Side-chain requirements of a minibinder against FliJ

The binder covered an elongated surface formed by two helices of the flagellar protein FliJ from Nitrospirota. Leucine, isoleucine and tyrosine side chains gave this surface a largely hydrophobic middle, bordered by histidines and charged residues. The starting design, a minibinder of 88 residues, lay against it with two helices of its own. All structures and binding effects described here were predicted by computation, and none was measured.

Target sequence: MPRYQSKLDAVLRQRKRREGEVQEEFIEMKHDLDTAQDQLHRLHSELESALKDLAEQQVKGIAPGELDLYYRLIKHQYDRLEERRKALRHLADRCEKKREDLLEATREKKVVEKIEEKRKGLYLKELEKKERNLLDELAGRPKRESP

Starting design: DEAEEAAEIRERLEEELIKLLKEFLRVYEAWRSAKKAIKKSGGNDEEAKKEAAEAYERAQKLLRKLIEVFKKIIEAQEEIEEAAEEEE

This is the structural model for those sequences.
């Protein structure tokens, strides 16, 4: 009984440690993902602004050299957008994998917790039974030996 | 589950945005090519003038669509961020 509980305690501590490590990694990845999403949002706004500026200049009349400058800016921003979208998808995939790792670590911990609760309950029942039997023997022994 | 719906909408809009941007850049190159042909001919290439006008008009239509799609992407992103803040 004491040795078994000590062994189970060590396993539970290991499982809790693993869960905590994975959780910290997931939180950090989620923060990185959120930051990357904010950066992509700013790129969308920058490109929208450039397109709106071009639309306004075309109404006013735009010189061919000015049109070429807008084209190069838009192409540059498009290339940045593609690069950021690809990086974001990769990071999102890794983040989802880490979330699954966390769920598995939590499940593994809960299995050990359930076994510990059951074993502790059984131990306490056995202890109560032994105590009750001892008290019954002591109470009956003095009375039966006296007669 | 409004955050999941908004994320799906954003993904569809981003795919459309990329397609529209590629087409916009392609149409712009066609306009440049037609303008070069007009210069080469000293303004006597009427087919190139027609092509340049058509490319310019198509580019303007694509530009309006692009601006509209960007607005929708920004709105979808804001909905996702609002849902995340409520869960915190």
């Amino acid at each position: 009984m004491p040795r078994y509980q000590s062994k189970l305690d060590a396993v539970l501590r290991q499982r809790k440690r693993r869960e905590g490590e994975v959780q910290e990694e997931f939180i950090e990845m989620k923060h990185d993902l959120d930051t990357a999403q904010d950066q992509l949002h700013r790129l969308h706004s920058e490109l929208e602004s450039a397109l709106k500026d071009l639309a306004e200049q075309q109404v006013k009349g735009i010189a061919p050299g000015e049109l070429d400058l807008y084209y190069r800016l838009i192409k540059h921003q498009y290339d940045r957008l593609e690069e950021r979208r690809k990086a974001l998808r990769h990071l999102a995939d890794r983040c989802e994998k880490k979330r699954e790792d966390l769920l598995e670590a939590t499940r593994e911990k809960k299995v050990v917790e359930k076994i510990e609760e059951k074993r502790k309950g059984l131990y306490l029942k056995e202890l109560e039974k032994k105590e009750r039997n001892l008290l019954d023997e002591l109470a009956g022994r003095p009375k039966r030996e006296s007669p | 589950d409004e955050a999941e719906e908004a994320a799906e909408i954003r993904e569809r809009l981003e795919e459309e945005l990329i397609k529209l941007l590629k087409e916009f850049l392609r149409v712009y190159e066609a306009w440049r090519s037609a303008k070069k042909a007009i210069k080469k001919s000293g303004g006597n290439d009427e087919e190139a003038k027609k092509e340049a006008a058509e490319a310019y008009e198509r580019a303007q239509k694509l530009l309006r669509k692009l601006i509209e799609v960007f607005k929708k992407i920004i709105e979808a992103q804001e909905e996702i961020e609002e849902a995340a803040e409520e869960e915190e």

The first binder helix ran along target L67, Y71, I74, Y78 and L81, with a salt bridge near either end: binder E14 to target R85, and binder R32 to target D68. The second helix covered the stretch from target H41 to Q58. Mutations always refer to the binder, and each variant was compared with its parent, the best design at that point.

1. For the Q60L variant, the predicted binding affinity declined. Binder Q60, on the second helix, had only grazed target Q58, and the leucine variant could not be placed on the target with confidence. So marginal a contact does not explain the loss.

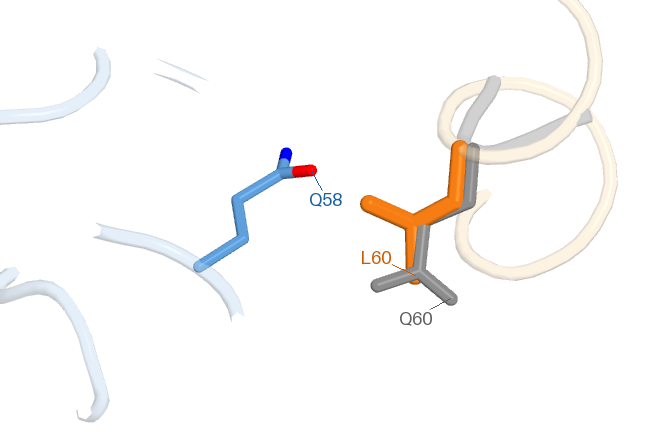
Q60L superposed on the parent pose beside target Q58, with the old side chain gray, the new one orange and target residues blue, as in all close-ups. In every panel, a dashed line is a polar contact in that particular model; the discussion ignores those that don't recur across predictions.

2. Due to E15K, the modelled interaction was undermined. Binder E15 lay on the first helix, just within reach of target R85, and no reliable binding mode emerged with lysine. Reversing the charge may have turned a weak attraction to the arginine into repulsion.

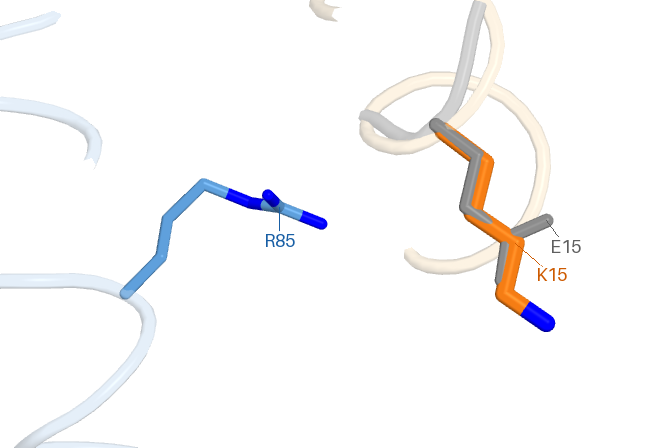
E15K overlaid on the parent pose, with target R85.

3. Checked in silico, I67M appeared to make little difference. Binder I67 rested against target L51 and K52, and methionine kept the same partners. This site on the second helix seemed to accept a branched or an unbranched hydrophobic chain equally well. The parent was retained.

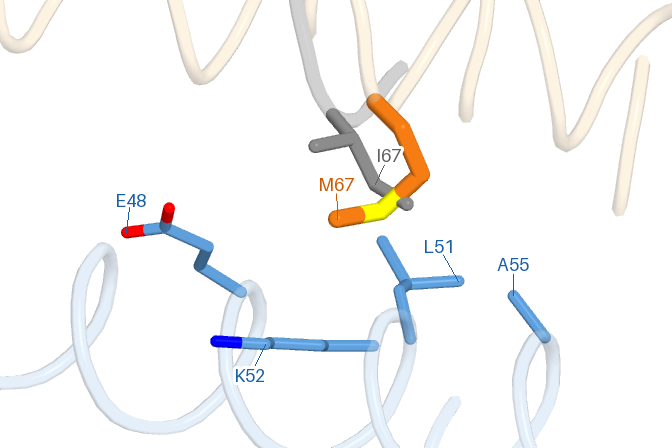
I67M with target E48, L51, K52 and A55.

4. For the R32Y variant, the computed affinity fell. Binder R32 had formed the salt bridge with target D68, and with tyrosine the position of the binder became uncertain. Tyrosine can donate a hydrogen bond but has no positive charge, so the loss of the ion pair was a likely cause.

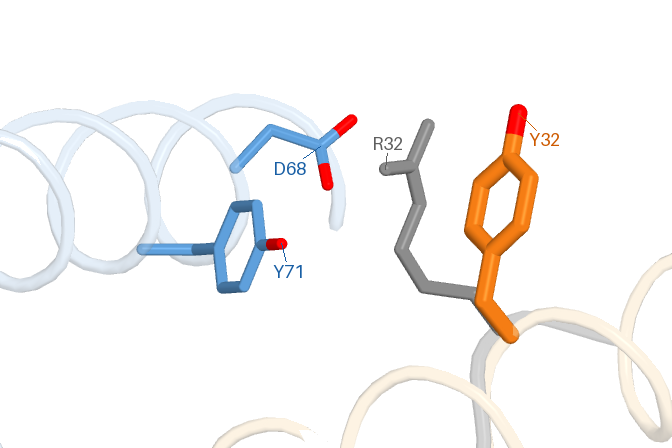
R32Y superposed on the parent pose, near target D68 and Y71.

5. L63Y weakened the predicted interaction. Binder L63 had nestled among target L51, L54 and A55, whereas the tyrosine variant gave no dependable complex. A large, rigid ring bearing a hydroxyl group was probably difficult to accommodate against this nonpolar patch.

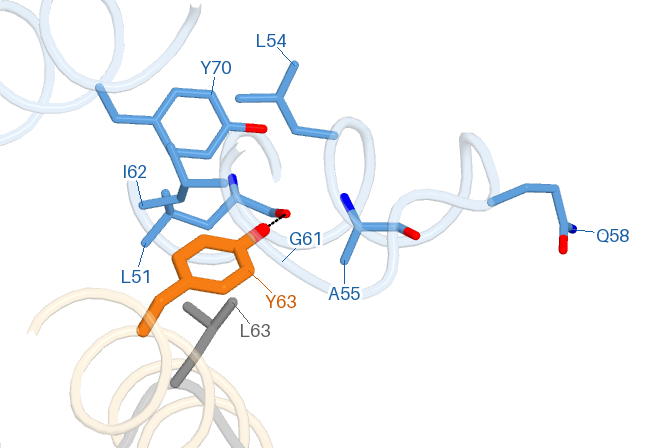
L63Y with target L51, L54, A55, Q58, G61, I62 and Y70.

6. In silico, Y56Q looked like a step backward. Binder Y56, on the second helix, had leaned against target Q58 at the edge of the site, and the glutamine variant was not docked convincingly. The flat aromatic face may have offered a packing surface that a smaller, flexible amide could not replace.

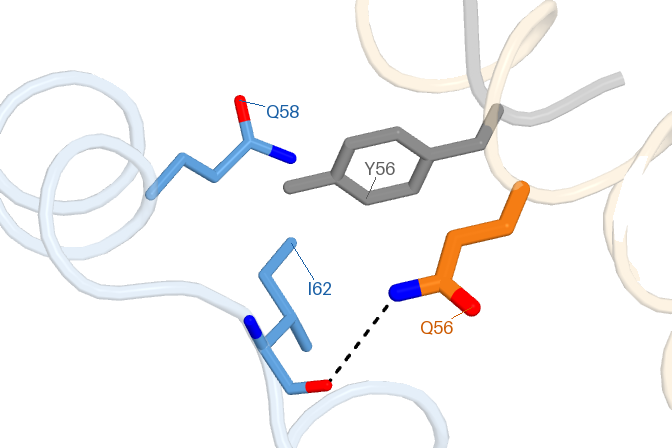
Y56Q with target Q58 and I62.

7. For the E14K variant, the expected affinity dropped. Binder E14 had both touched target H44 and paired with target R85. Lysine left the binding mode unresolved, plausibly because it removed the salt bridge and brought a positive charge close to the arginine.

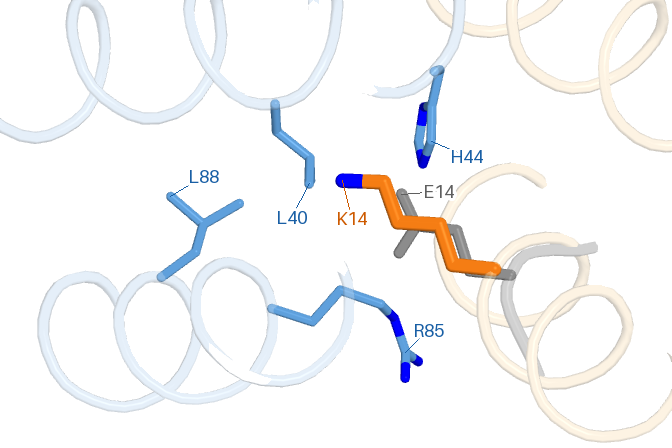
E14K laid onto the parent pose, with target L40, H44, R85 and L88.

8. L21F left the modelled interaction essentially undisturbed. Binder L21, in the middle of the first helix's binding face, contacted target L47 and Y78. Phenylalanine kept these contacts and also reached target I74 and L81. There was evidently room for a larger hydrophobic group, but the wider contact brought no clear benefit, and the mutation was not kept.

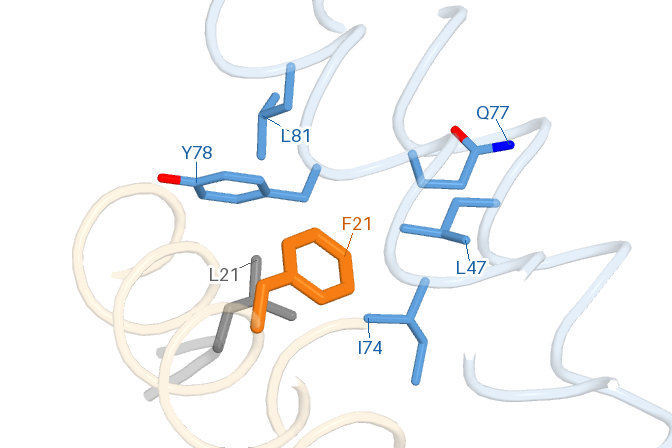
L21F with target L47, I74, Q77, Y78 and L81.

9. Evaluated computationally, I18N came out below the parent. Binder I18 had been seated against target Y78, L81, E82 and R85, and no trustworthy arrangement was found with asparagine. Although this site includes charged residues, their side chains have nonpolar stems. Together with the tyrosine and leucine, these probably made a poor environment for a short polar amide.

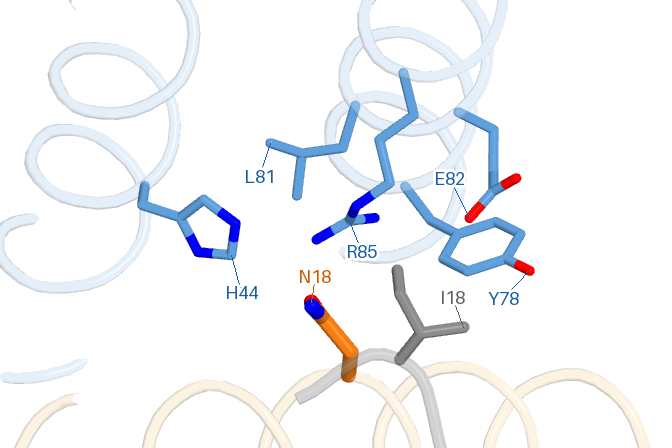
I18N with target H44, Y78, L81, E82 and R85.

10. For the L63A variant, the predicted affinity held steady. Alanine gave up the leucine's contacts with target L51, L54 and A55 and only brushed Q58. Elsewhere, binder F24 met target L54, binder W31 met target P64 and binder Y56 met target I62, which may have compensated. Position 63 thus seemed to tolerate a smaller side chain more readily than the bulk of tyrosine. The parent remained unchanged.

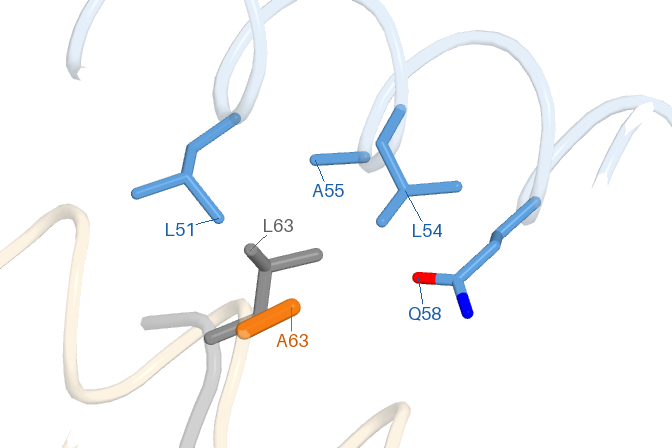
L63A with target L51, L54, A55 and Q58.

11. Due to K22I, the computed interaction was severely undermined. Binder K22 had lain against target Y78, and the isoleucine variant lacked a well-defined binding mode. A lysine can stretch its methylene chain across an aromatic ring while its charge stays solvated, which a short, branched side chain cannot imitate. This may have contributed, although the contact alone hardly accounts for so large a loss.

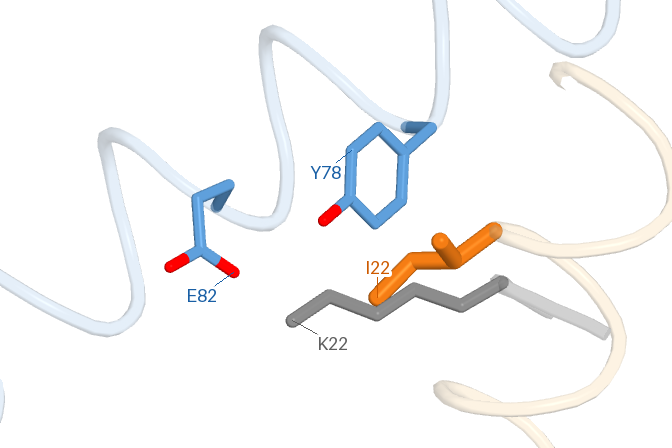
K22I with target Y78 and E82.

12. Checked in silico, E14Q looked like a poorer binder. Glutamine has nearly the shape of the glutamate that had engaged target H44 and R85, yet this variant also could not be positioned reliably. Since neutralizing and reversing the charge were both unfavorable, the negative charge facing R85 was probably the important feature.

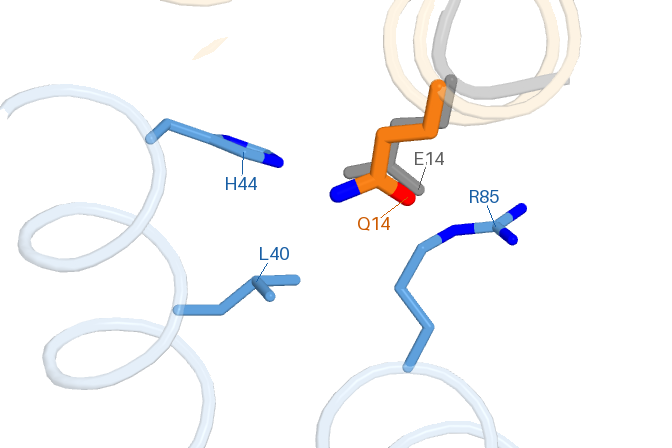
E14Q superposed on the parent pose, with target L40, H44 and R85.

13. For the Q60K variant, the modelled affinity decreased. As with leucine, replacing the binder glutamine that skimmed target Q58 left the complex poorly determined. A hydrophobic and a charged residue had now fared alike, and the contacts offered no explanation for either.

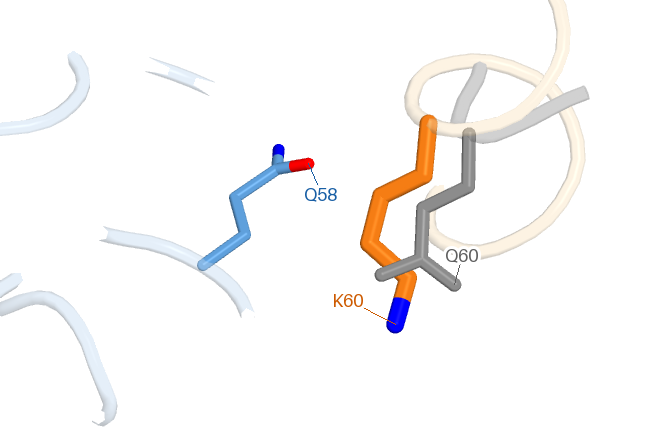
Q60K overlaid on the parent pose, beside target Q58.

14. I18M greatly reinforced the predicted interaction. Methionine engaged the same target residues as isoleucine: Y78, L81, E82 and R85. Along the same helix, binder L21 gained contact with target I74, and binder F24 with target L67 and Y70, while on the second helix binder L63 lost target L54 and A55. With the partners of position 18 unchanged, the gain may have come from a better fit, the longer and more flexible chain adapting to the site while supplying the nonpolar surface that asparagine lacked. This variant became the parent.

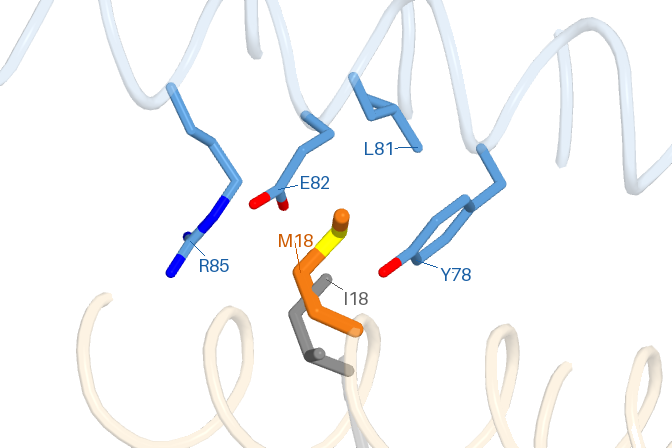
I18M with target Y78, L81, E82 and R85.

15. In silico, I74F looked like an improvement. In the new parent, binder I74 touched target S45 and E48; phenylalanine retained both and extended to target H41 and H44. An aromatic ring can lie favorably against histidine rings, which may explain why it suited this rather polar region. Elsewhere, binder E29 gained packing and a hydrogen bond with target Y71, and the salt bridge from binder R32 to target D68 was restored. The contacts that binder L21 and F24 had acquired with I18M were lost. The I18M/I74F design was carried forward as the parent.

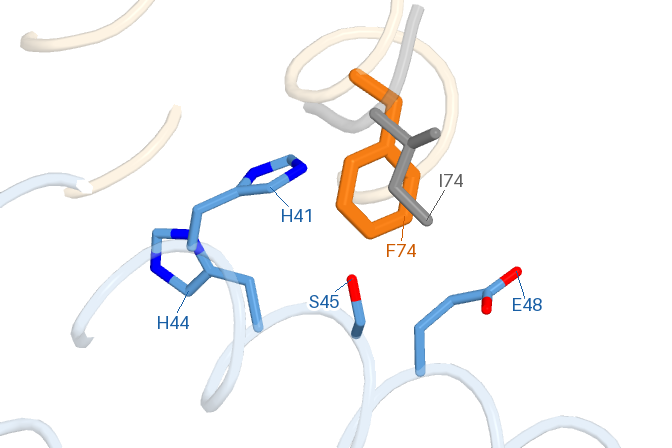
I74F with target H41, H44, S45 and E48.

16. For the Q60P variant, the expected affinity was about the same. The faint contact of binder Q60 with target Q58 disappeared, and binder F24 shifted from target I74 to L54. Proline usually disrupts a helix, so the absence of a penalty was notable, though the contacts did not explain it. The mutation was not adopted.

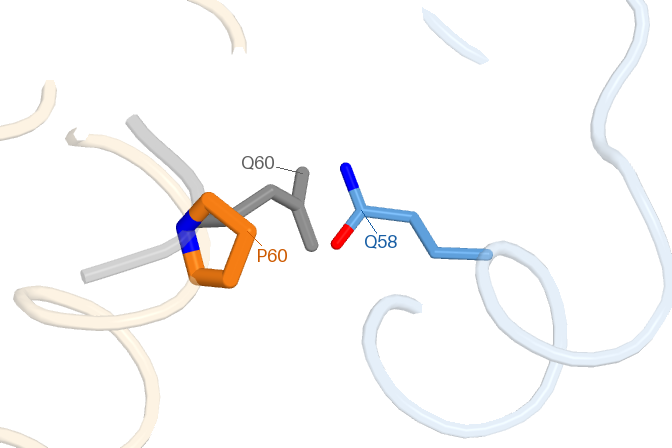
Q60P with target Q58.

17. Due to L21N, the modelled interaction was sharply weakened. Binder L21 had been lodged against target L47 and Y78, and the asparagine variant found no credible placement. Burying an amide there would probably cost hydration without providing good hydrogen-bond partners. Given that phenylalanine had been tolerated in the starting design, the position appeared to depend more on hydrophobicity than on exact shape.

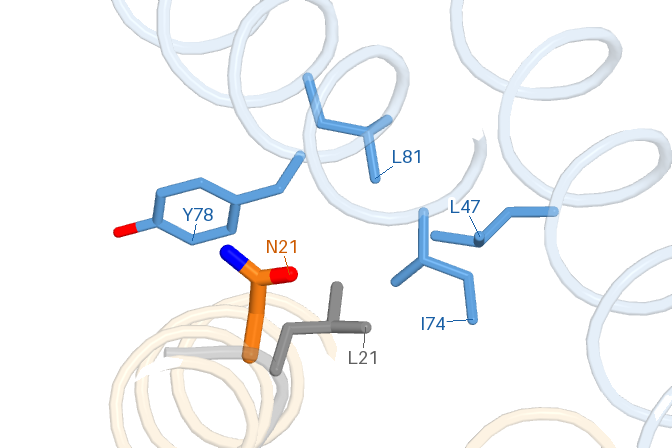
L21N laid onto the parent pose, with target L47, I74, Y78 and L81.

18. Checked computationally, Q60W looked equivalent to the parent, which was retained. Tryptophan turned the glancing contact with target Q58 into true packing, to no evident advantage. Proline and tryptophan were both tolerated in this parent, whereas leucine and lysine had been unfavorable in the starting design. The difference may therefore have reflected the background as much as the side chain.

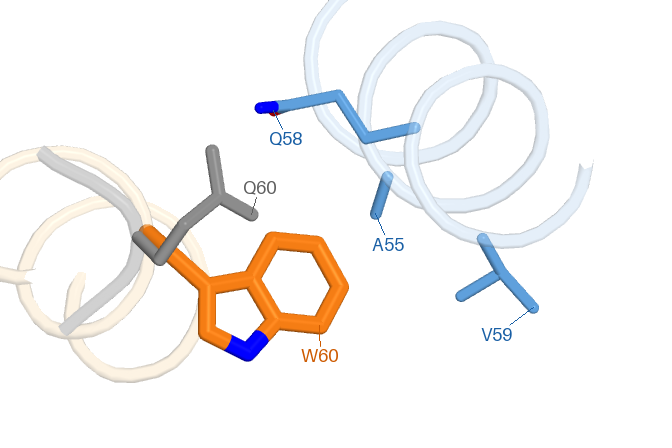
Q60W with target A55, Q58 and V59.

19. For the R10A variant, the predicted affinity held steady. Binder R10, early in the first helix, had scarcely reached target Q37, and alanine made no persistent contact. Nearby, binder E14 exchanged packing against target H44 for a hydrogen bond to it and added packing against target R85. The arginine appeared dispensable, but its removal offered no gain and was not carried forward.

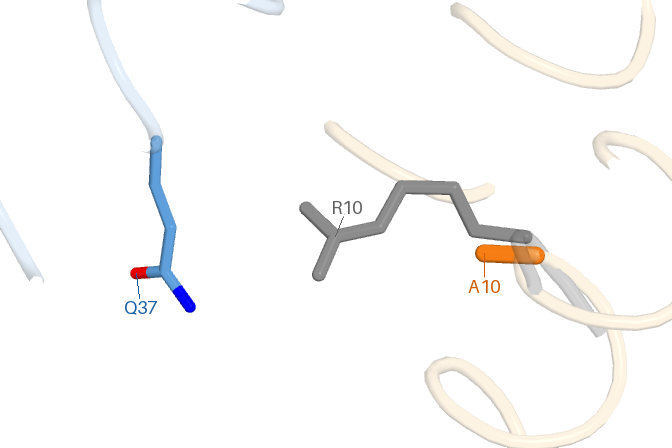
R10A with target Q37.

The best design overall was I18M/I74F. It had a confidently modelled interface and was predicted to bind far better than the starting design.

Final design: DEAEEAAEIRERLEEELMKLLKEFLRVYEAWRSAKKAIKKSGGNDEEAKKEAAEAYERAQKLLRKLIEVFKKIFEAQEEIEEAAEEEE

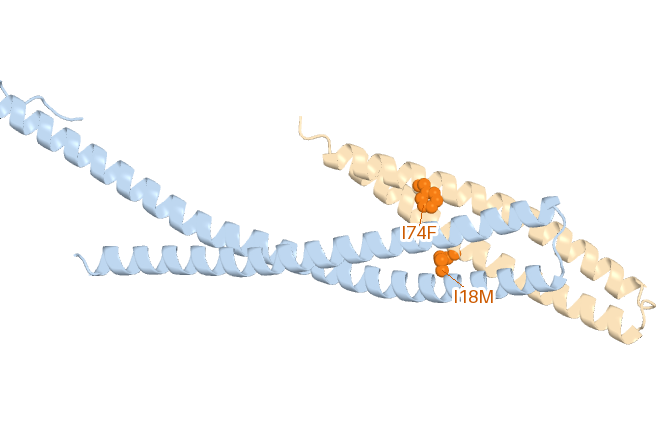
The whole final complex, with the target pale blue, the binder pale orange and the side chains that differ from the starting design as orange spheres.

Taken together, the predictions favored a hydrophobic center with complementary charges at its ends. At binder position 18, facing target Y78, L81, E82 and R85, they preferred flexible methionine to isoleucine. Position 21, against target L47 and Y78, accepted leucine or phenylalanine, and position 74 did better with an aromatic ring beside target H41 and H44. Around these, the predictions supported keeping glutamate at 14 and arginine at 32 for the salt bridges to target R85 and D68, along with glutamate at 15 and lysine at 22. Tyrosine at 56 was preferred to glutamine in the starting design, although it was not among the final contacts.

Binder F24, L25, Y28, E29, W31, L66, F70 and Q77 also contributed to the final interface, but none was mutated, so their requirements remained untested. Positions 63 and 67, beside target L51, allowed some latitude, accepting alanine and methionine respectively. Neither peripheral position 10 nor position 60 yielded a gain. The predictions argued most strongly against asparagine at 21 and isoleucine at 22. They also disfavored asparagine at 18, tyrosine at 63, and the loss or reversal of the charges facing target R85 and D68.